# Designing a minibinder against nippocystatin

A loop tryptophan, offering both a broad ring and a hydrogen-bond donor, was the landmark of this site on nippocystatin. Every structure and binding outcome here came from computational prediction, not measurement.

Target: MPSAFVLRIALASVVVTSTVSSMVGGFTPQDVSDPEYMTRAWKAAKGINDDASNEGPYHMIPVKILNAKTQVVAGVNHVFEVLFGESSCKKGDLSASELTATNCQLKEGGRKVIYEVHLWEKPWENFEQFNVKKVRTLAPGEQV

Starting binder: QPSLEELEKQLIEVIKAAPKVLKNVKDPKAKKEIMDRFMAEIYMILFKMKKAKRKEAKKKQQQ

The two are predicted to dock like this:
Amino acid sequence: MPSAFVLRIALASVVVTSTVSSMVGGFTPQDVSDPEYMTRAWKAAKGINDDASNEGPYHMIPVKILNAKTQVVAGVNHVFEVLFGESSCKKGDLSASELTATNCQLKEGGRKVIYEVHLWEKPWENFEQFNVKKVRTLAPGEQV
Amino acid sequence: QPSLEELEKQLIEVIKAAPKVLKNVKDPKAKKEIMDRFMAEIYMILFKMKKAKRKEAKKKQQQ
Repeated sequence: MPSAFVLRIALASVVVTSTVSSMVGGFTPQDVSDPEYMTRAWKAAKGINDDASNEGPYHMIPVKILNAKTQVVAGVNHVFEVLFGESSCKKGDLSASELTATNCQLKEGGRKVIYEVHLWEKPWENFEQFNVKKVRTLAPGEQV
Repeated sequence: QPSLEELEKQLIEVIKAAPKVLKNVKDPKAKKEIMDRFMAEIYMILFKMKKAKRKEAKKKQQQ
């Protein structure tokens, strides 16, 4: 069932309860196997690869979601850590907006970097705001 | 791990609460922020319900 349709019907309803105060603005863990997090990671890759401070000649692409959590605010705030890996795709050959799992593959032996991704979204108005922070570069052979 | 029935009850409770809270809010900026909070709660409940329905459908296909 499309969530937008159900949301439109739900907004037409007029009823009140006292339960809103029990929803504290804390974080709730999320399932990293949810395919939407990898989709969000590919969106975050655009900002990572377009950032002037990200110097290498190859695009960084998402490899693995390490953890994820959400917070209900005025919208939904996602905080998730993503292992990014250096790809074989040169920045001059593909723009960051063209990157997909089908057209860009991980470089063997390339560097691996953990990024923390912050996504504030309001799906009901097609709003997304990404902010990314480099956490650390992995040592050669290090697994996460 | 709430059941689909528990999630449906939570959804109804949030939908019932929204207009009662909002009718007493006069500041347009505050009203928008509170509305966005209710929409986010509804969205997350619907997301959980979608996952629960997928698990039910998958279990029935294995039978």

The binder's second helix laid Asp36, Met39 and Ala40 against that tryptophan, target Trp124. Each trial altered the best design so far, the incumbent, and substitutions were carried forward only where stated.

## 1. Positions 41 and 47

According to the prediction, glutamate 41 to leucine with phenylalanine 47 to arginine made the binder better at holding the target. Leu41 kept the contact with target Val72 and added Met23. Where Phe47 had only grazed target Asp34, Arg47 formed a salt bridge. The pose shifted, and either chemical match may have helped. Both substitutions were kept.

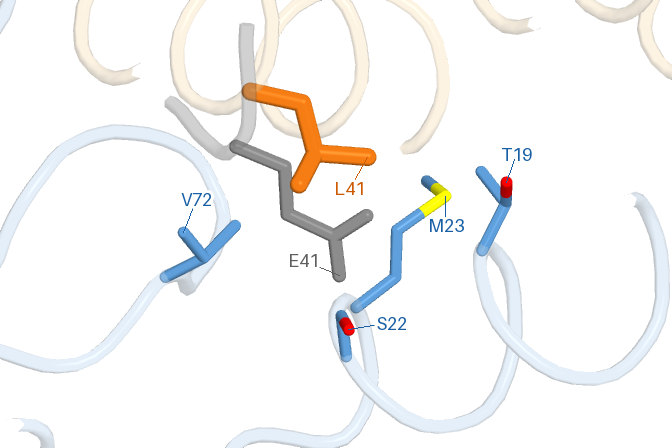
Glutamate 41 to leucine (old side chain gray, new orange), with target Met23 and Val72 in blue. Dashes in these pictures mark polar contacts in a single prediction; the text goes by what most predictions agree on, which may be fewer bonds.

## 2. Positions 44 and 47

The binder with methionine 44 to phenylalanine and arginine 47 to histidine was expected to bind far less avidly than the incumbent. In a shifted pose, position 44 left target Val76 for Met23 and Val72. Histidine, shorter and mostly neutral, lost the bridge to target Asp34. Either change could have been responsible.

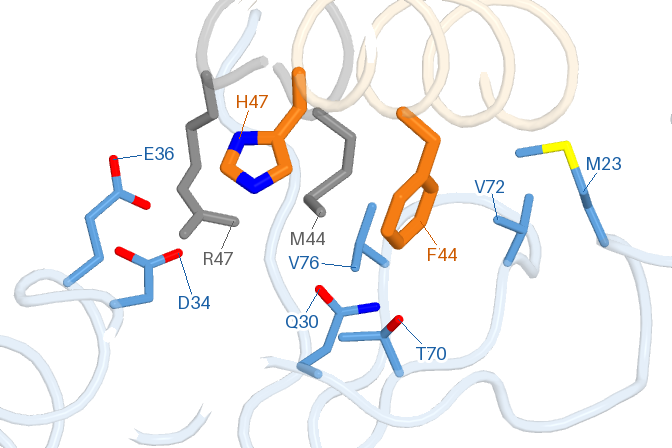
Methionine 44 to phenylalanine and arginine 47 to histidine, with target Met23, Asp34, Val72 and Val76.

## 3. Positions 41 and 44

As for leucine 41 to valine and methionine 44 to valine, predicted binding ended up about as before. Val41 retained only target Met23, and Val44 scarcely reached Val76. The binder moved and its Lys51 bridged to target Asp34, perhaps offsetting the thinner packing.

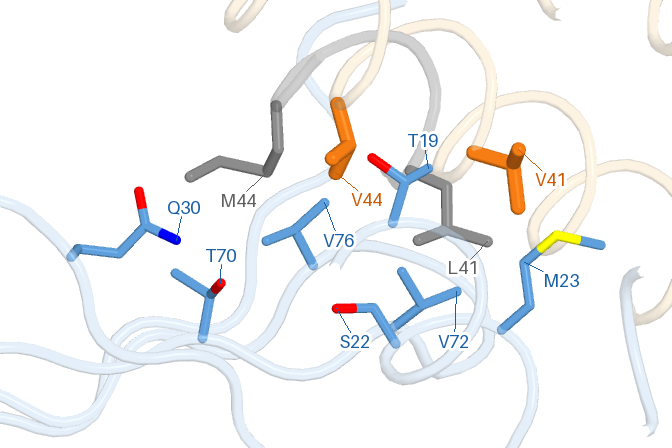
Leucine 41 and methionine 44 to valine, with target Met23, Val72 and Val76.

## 4. Positions 14 and 36

The valine 14 to glutamine, aspartate 36 to tyrosine variant showed much poorer predicted binding. It could not be placed reliably. Val14 had lacked a steady partner, whereas Asp36 had bridged to target Lys122 and hydrogen-bonded to Trp124, a job probably unsuited to a bulky, neutral ring.

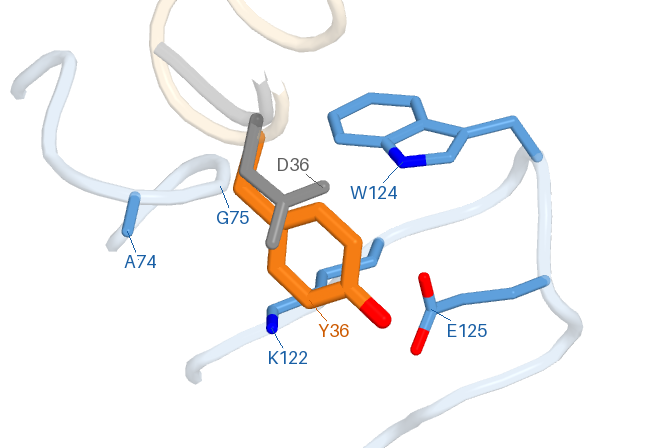
Aspartate 36 to tyrosine, overlaid on the earlier pose, with target Lys122 and Trp124.

## 5. Positions 38 and 51

Introducing phenylalanine 38 to proline and lysine 51 to aspartate gave far looser modelled binding. Position 38 gained contacts with target Leu11, Val14 and Val15 as the pose shifted, and polar contacts appeared elsewhere. However, proline may have distorted the binding helix, and Asp51 put a negative charge near target Asp31.

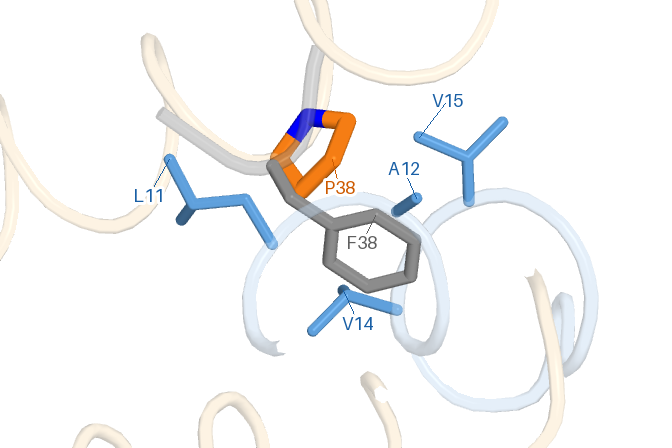
Phenylalanine 38 to proline, with the old binder overlaid on the new pose beside target Leu11, Val14 and Val15.

## 6. Positions 38 and 43

By the prediction, phenylalanine 38 to isoleucine with tyrosine 43 to leucine left the binder much worse at holding the target. No trustworthy pose emerged. Tyr43 had rested against target Val76, Pro123 and Trp124, a surface leucine may have covered poorly. Phe38 had no steady target contact but might have supported the fold.

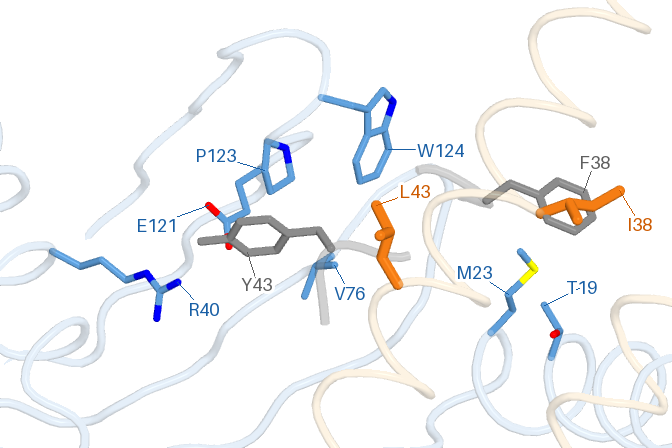
Tyrosine 43 to leucine and phenylalanine 38 to isoleucine, with target Val76, Pro123 and Trp124.

## 7. Positions 13 and 17

With glutamate 13 to valine and alanine 17 to asparagine, the binder was expected to bind far less avidly than the incumbent. The pose moved, but neither first-helix position touched the target steadily before or after, so the contacts left this loss unexplained.

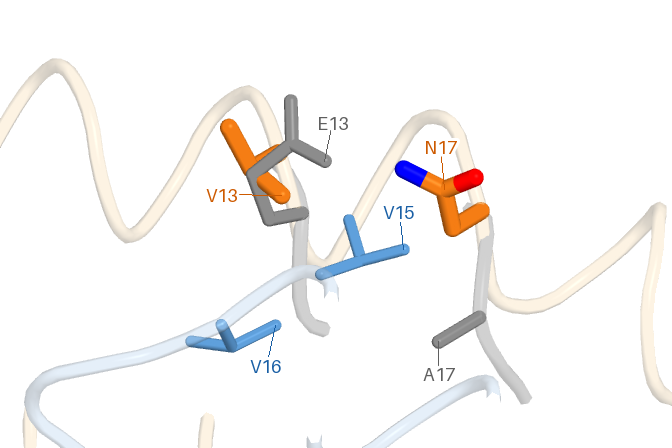
Glutamate 13 to valine and alanine 17 to asparagine, with target Val15 and Val16.

## 8. Positions 33 and 47

After glutamate 33 to tyrosine and arginine 47 to tyrosine, computed binding ended up far worse. Tyr33 made fuller contact with target Ala74, while Tyr47 replaced the salt bridge to Asp34 with a hydrogen bond and packing. The missing charge plausibly hurt, though the shifted binder also lost contacts with target Val72 and Val73.

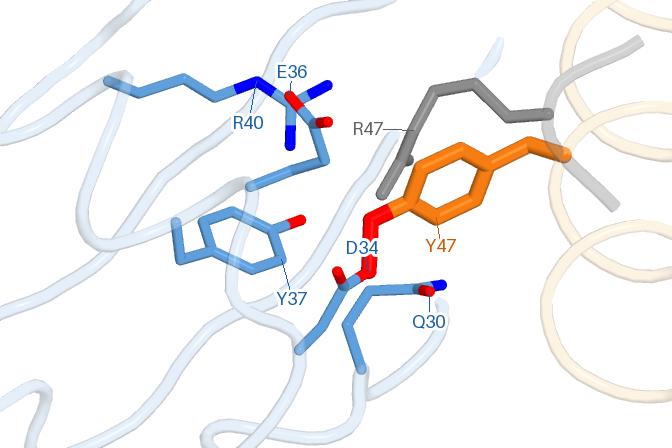
Arginine 47 to tyrosine, with target Asp34, Glu36 and Arg40.

## 9. Positions 37 and 41

The arginine 37 to threonine, leucine 41 to methionine variant showed better predicted binding. Arg37 had hydrogen-bonded to the target backbone at Met23; Thr37 did so at Ala74 and nestled against Leu7 and Val24. Met41 gave up target Val72 and spanned Val20, Met23 and Val24.

The pose shifted, bringing the binder's first helix against target Thr17 and Val20. Compact threonine and flexible methionine seemed, as a pair, to suit this greasy patch. Both joined the incumbent.

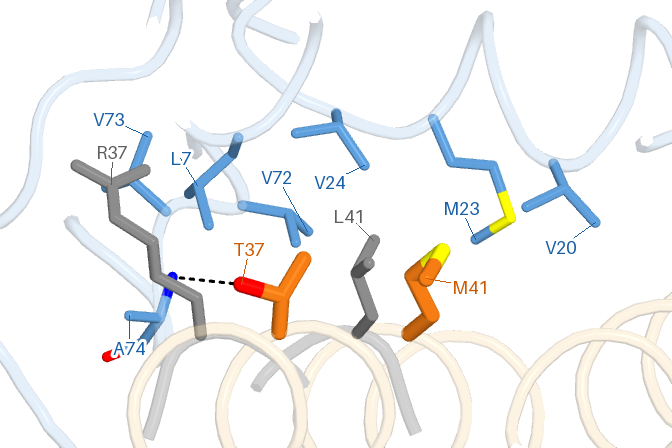
Arginine 37 to threonine and leucine 41 to methionine, with target Leu7, Val20, Met23, Val24 and Ala74.

## 10. Positions 26 and 55

Introducing lysine 26 to glycine and lysine 55 to arginine left modelled binding roughly steady. Neither position, in the loop and second helix respectively, engaged the target before or after. Binder Ala17 slipped off target Val20 at little apparent cost.

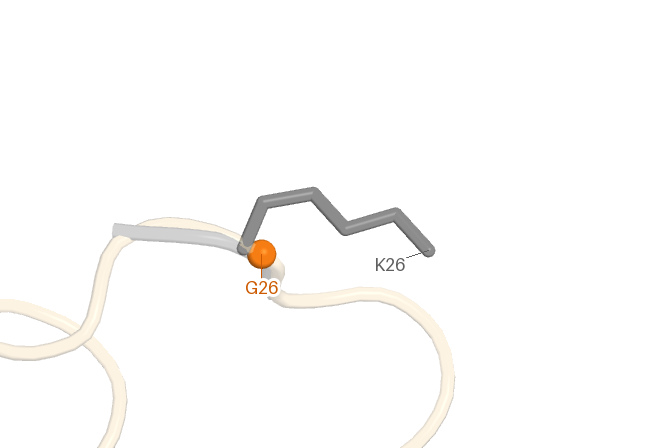
Lysine 26 to glycine, with no target residue near enough to draw.

## 11. Positions 13 and 40

According to the prediction, glutamate 13 to aspartate with alanine 40 to methionine made the binder far worse at holding on. Its placement became uncertain. Glu13 had hydrogen-bonded to target Thr17, and Ala40 had sat against Val72, Gly75 and Trp124, where methionine probably lacked room.

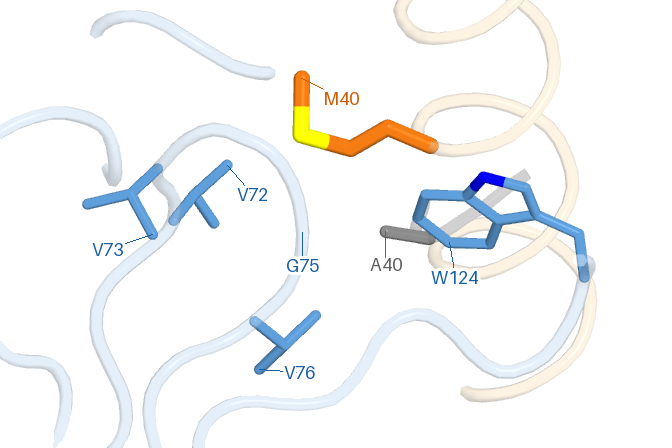
Alanine 40 to methionine, with target Val72, Gly75 and Trp124.

## 12. Positions 8 and 13

The binder with glutamate 8 to lysine and glutamate 13 to glutamine was expected to bind about as avidly as the incumbent. Position 8 stayed out of the interface. Gln13 lost the hydrogen bond to target Thr17, suggesting that this bond was dispensable and Met40 the likelier culprit in trial 11.

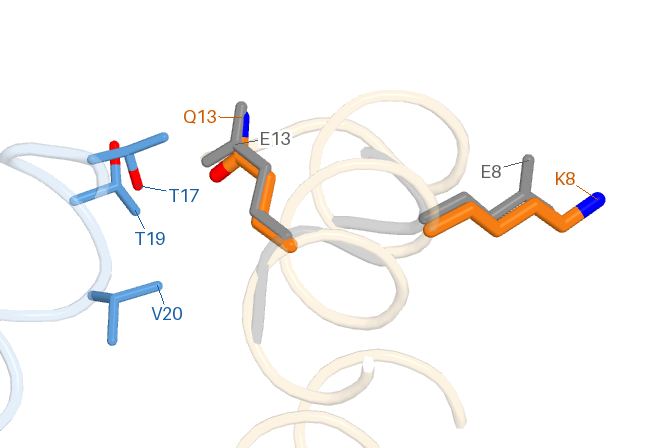
Glutamate 13 to glutamine and glutamate 8 to lysine, with target Thr17, Thr19 and Val20.

## 13. Positions 28 and 34

As for proline 28 to lysine and isoleucine 34 to threonine, predicted binding ended up much the same. Position 28 had no steady partner either way. Thr34 only brushed target Ala10, where Ile34 had packed, so that contact seemed minor.

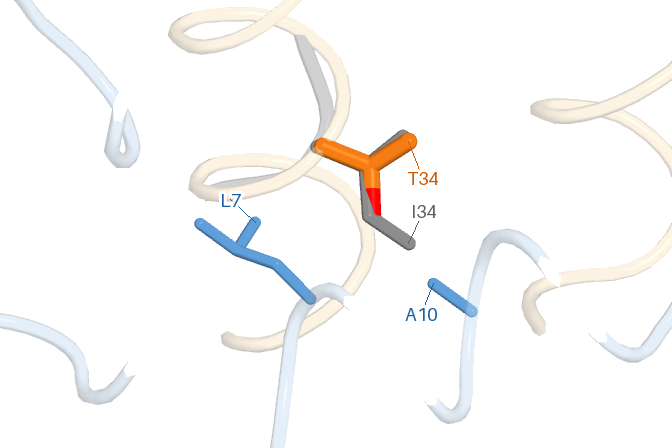
Isoleucine 34 to threonine, with target Leu7 and Ala10.

## 14. Positions 41 and 47

The methionine 41 to phenylalanine, arginine 47 to lysine variant showed poorer computed binding. Phe41 added target Val72, but binder Ala17, Thr37 and Ile45 lost packing nearby, possibly through crowding. Lys47 bridged to target Glu36 instead of Asp34, bringing it near the positive Arg40.

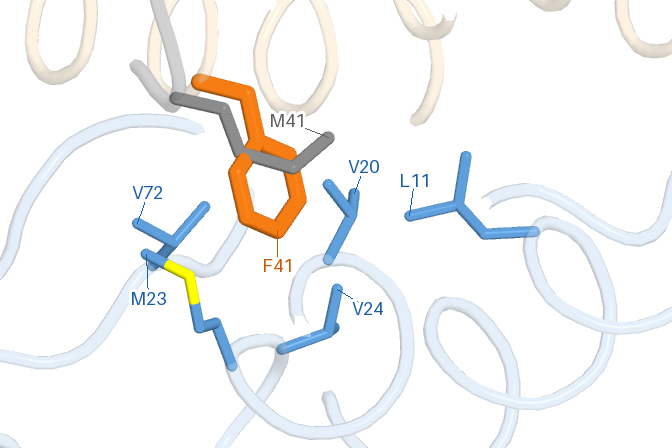
Methionine 41 to phenylalanine, with target Val20, Met23, Val24 and Val72.

## 15. Positions 14 and 32

Introducing valine 14 to proline and lysine 32 to phenylalanine produced much looser predicted binding. Phe32 lost the salt bridge to target Glu125. Position 14 still only skimmed the target, but proline may have bent the first helix, which lost packing against target Thr17 and Thr19.

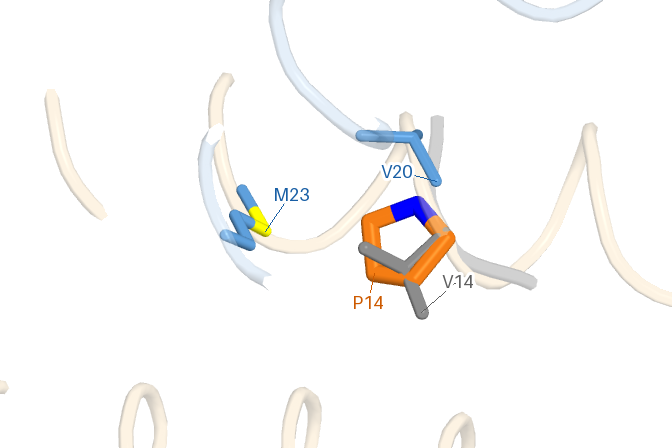
Valine 14 to proline, with target Val20 and Met23.

## 16. Positions 36 and 37

By the prediction, aspartate 36 to serine with threonine 37 to asparagine made the binder far worse at gripping the target. No dependable pose remained. Serine lacked the charge that had paired with target Lys122, and asparagine probably suited target Leu7 and Val24 less than threonine had.

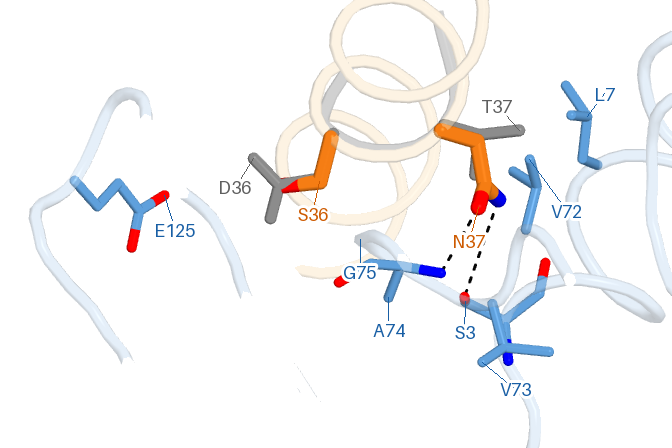
Threonine 37 to asparagine and aspartate 36 to serine, with target Leu7, Ala74 and Gly75.

## The best design and its lessons

The design from trial 9, carrying Thr37, Met41 and Arg47, finished best. It was predicted to bind far better than the start, with a confidently modelled interface.

Final binder: QPSLEELEKQLIEVIKAAPKVLKNVKDPKAKKEIMDTFMAMIYMILRKMKKAKRKEAKKKQQQ

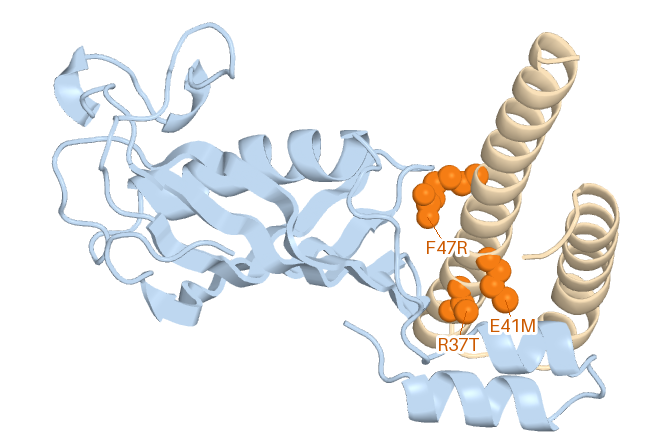
The final complex, with the target pale blue, the binder pale orange and side chains changed from the start as orange spheres.

Substitutions always came in pairs, so individual preferences remained inferences. The predictions favored an interface carried by the second helix, with acidic Asp36, small Ala40 and aromatic Tyr43 around target Trp124. They favored compact Thr37 and flexible, nonpolar Met41 on the hydrophobic patch around target Val24, flanked by positive charges: Lys32 facing target Glu125, and Arg47 and Lys51 facing target Asp34.

Predicted binding tolerated the changes at binder positions 8, 26, 28, 34 and 55. It suffered in variants with mid-helix prolines, bulkier side chains at 36, 40 or 44, or a replacement for Arg47.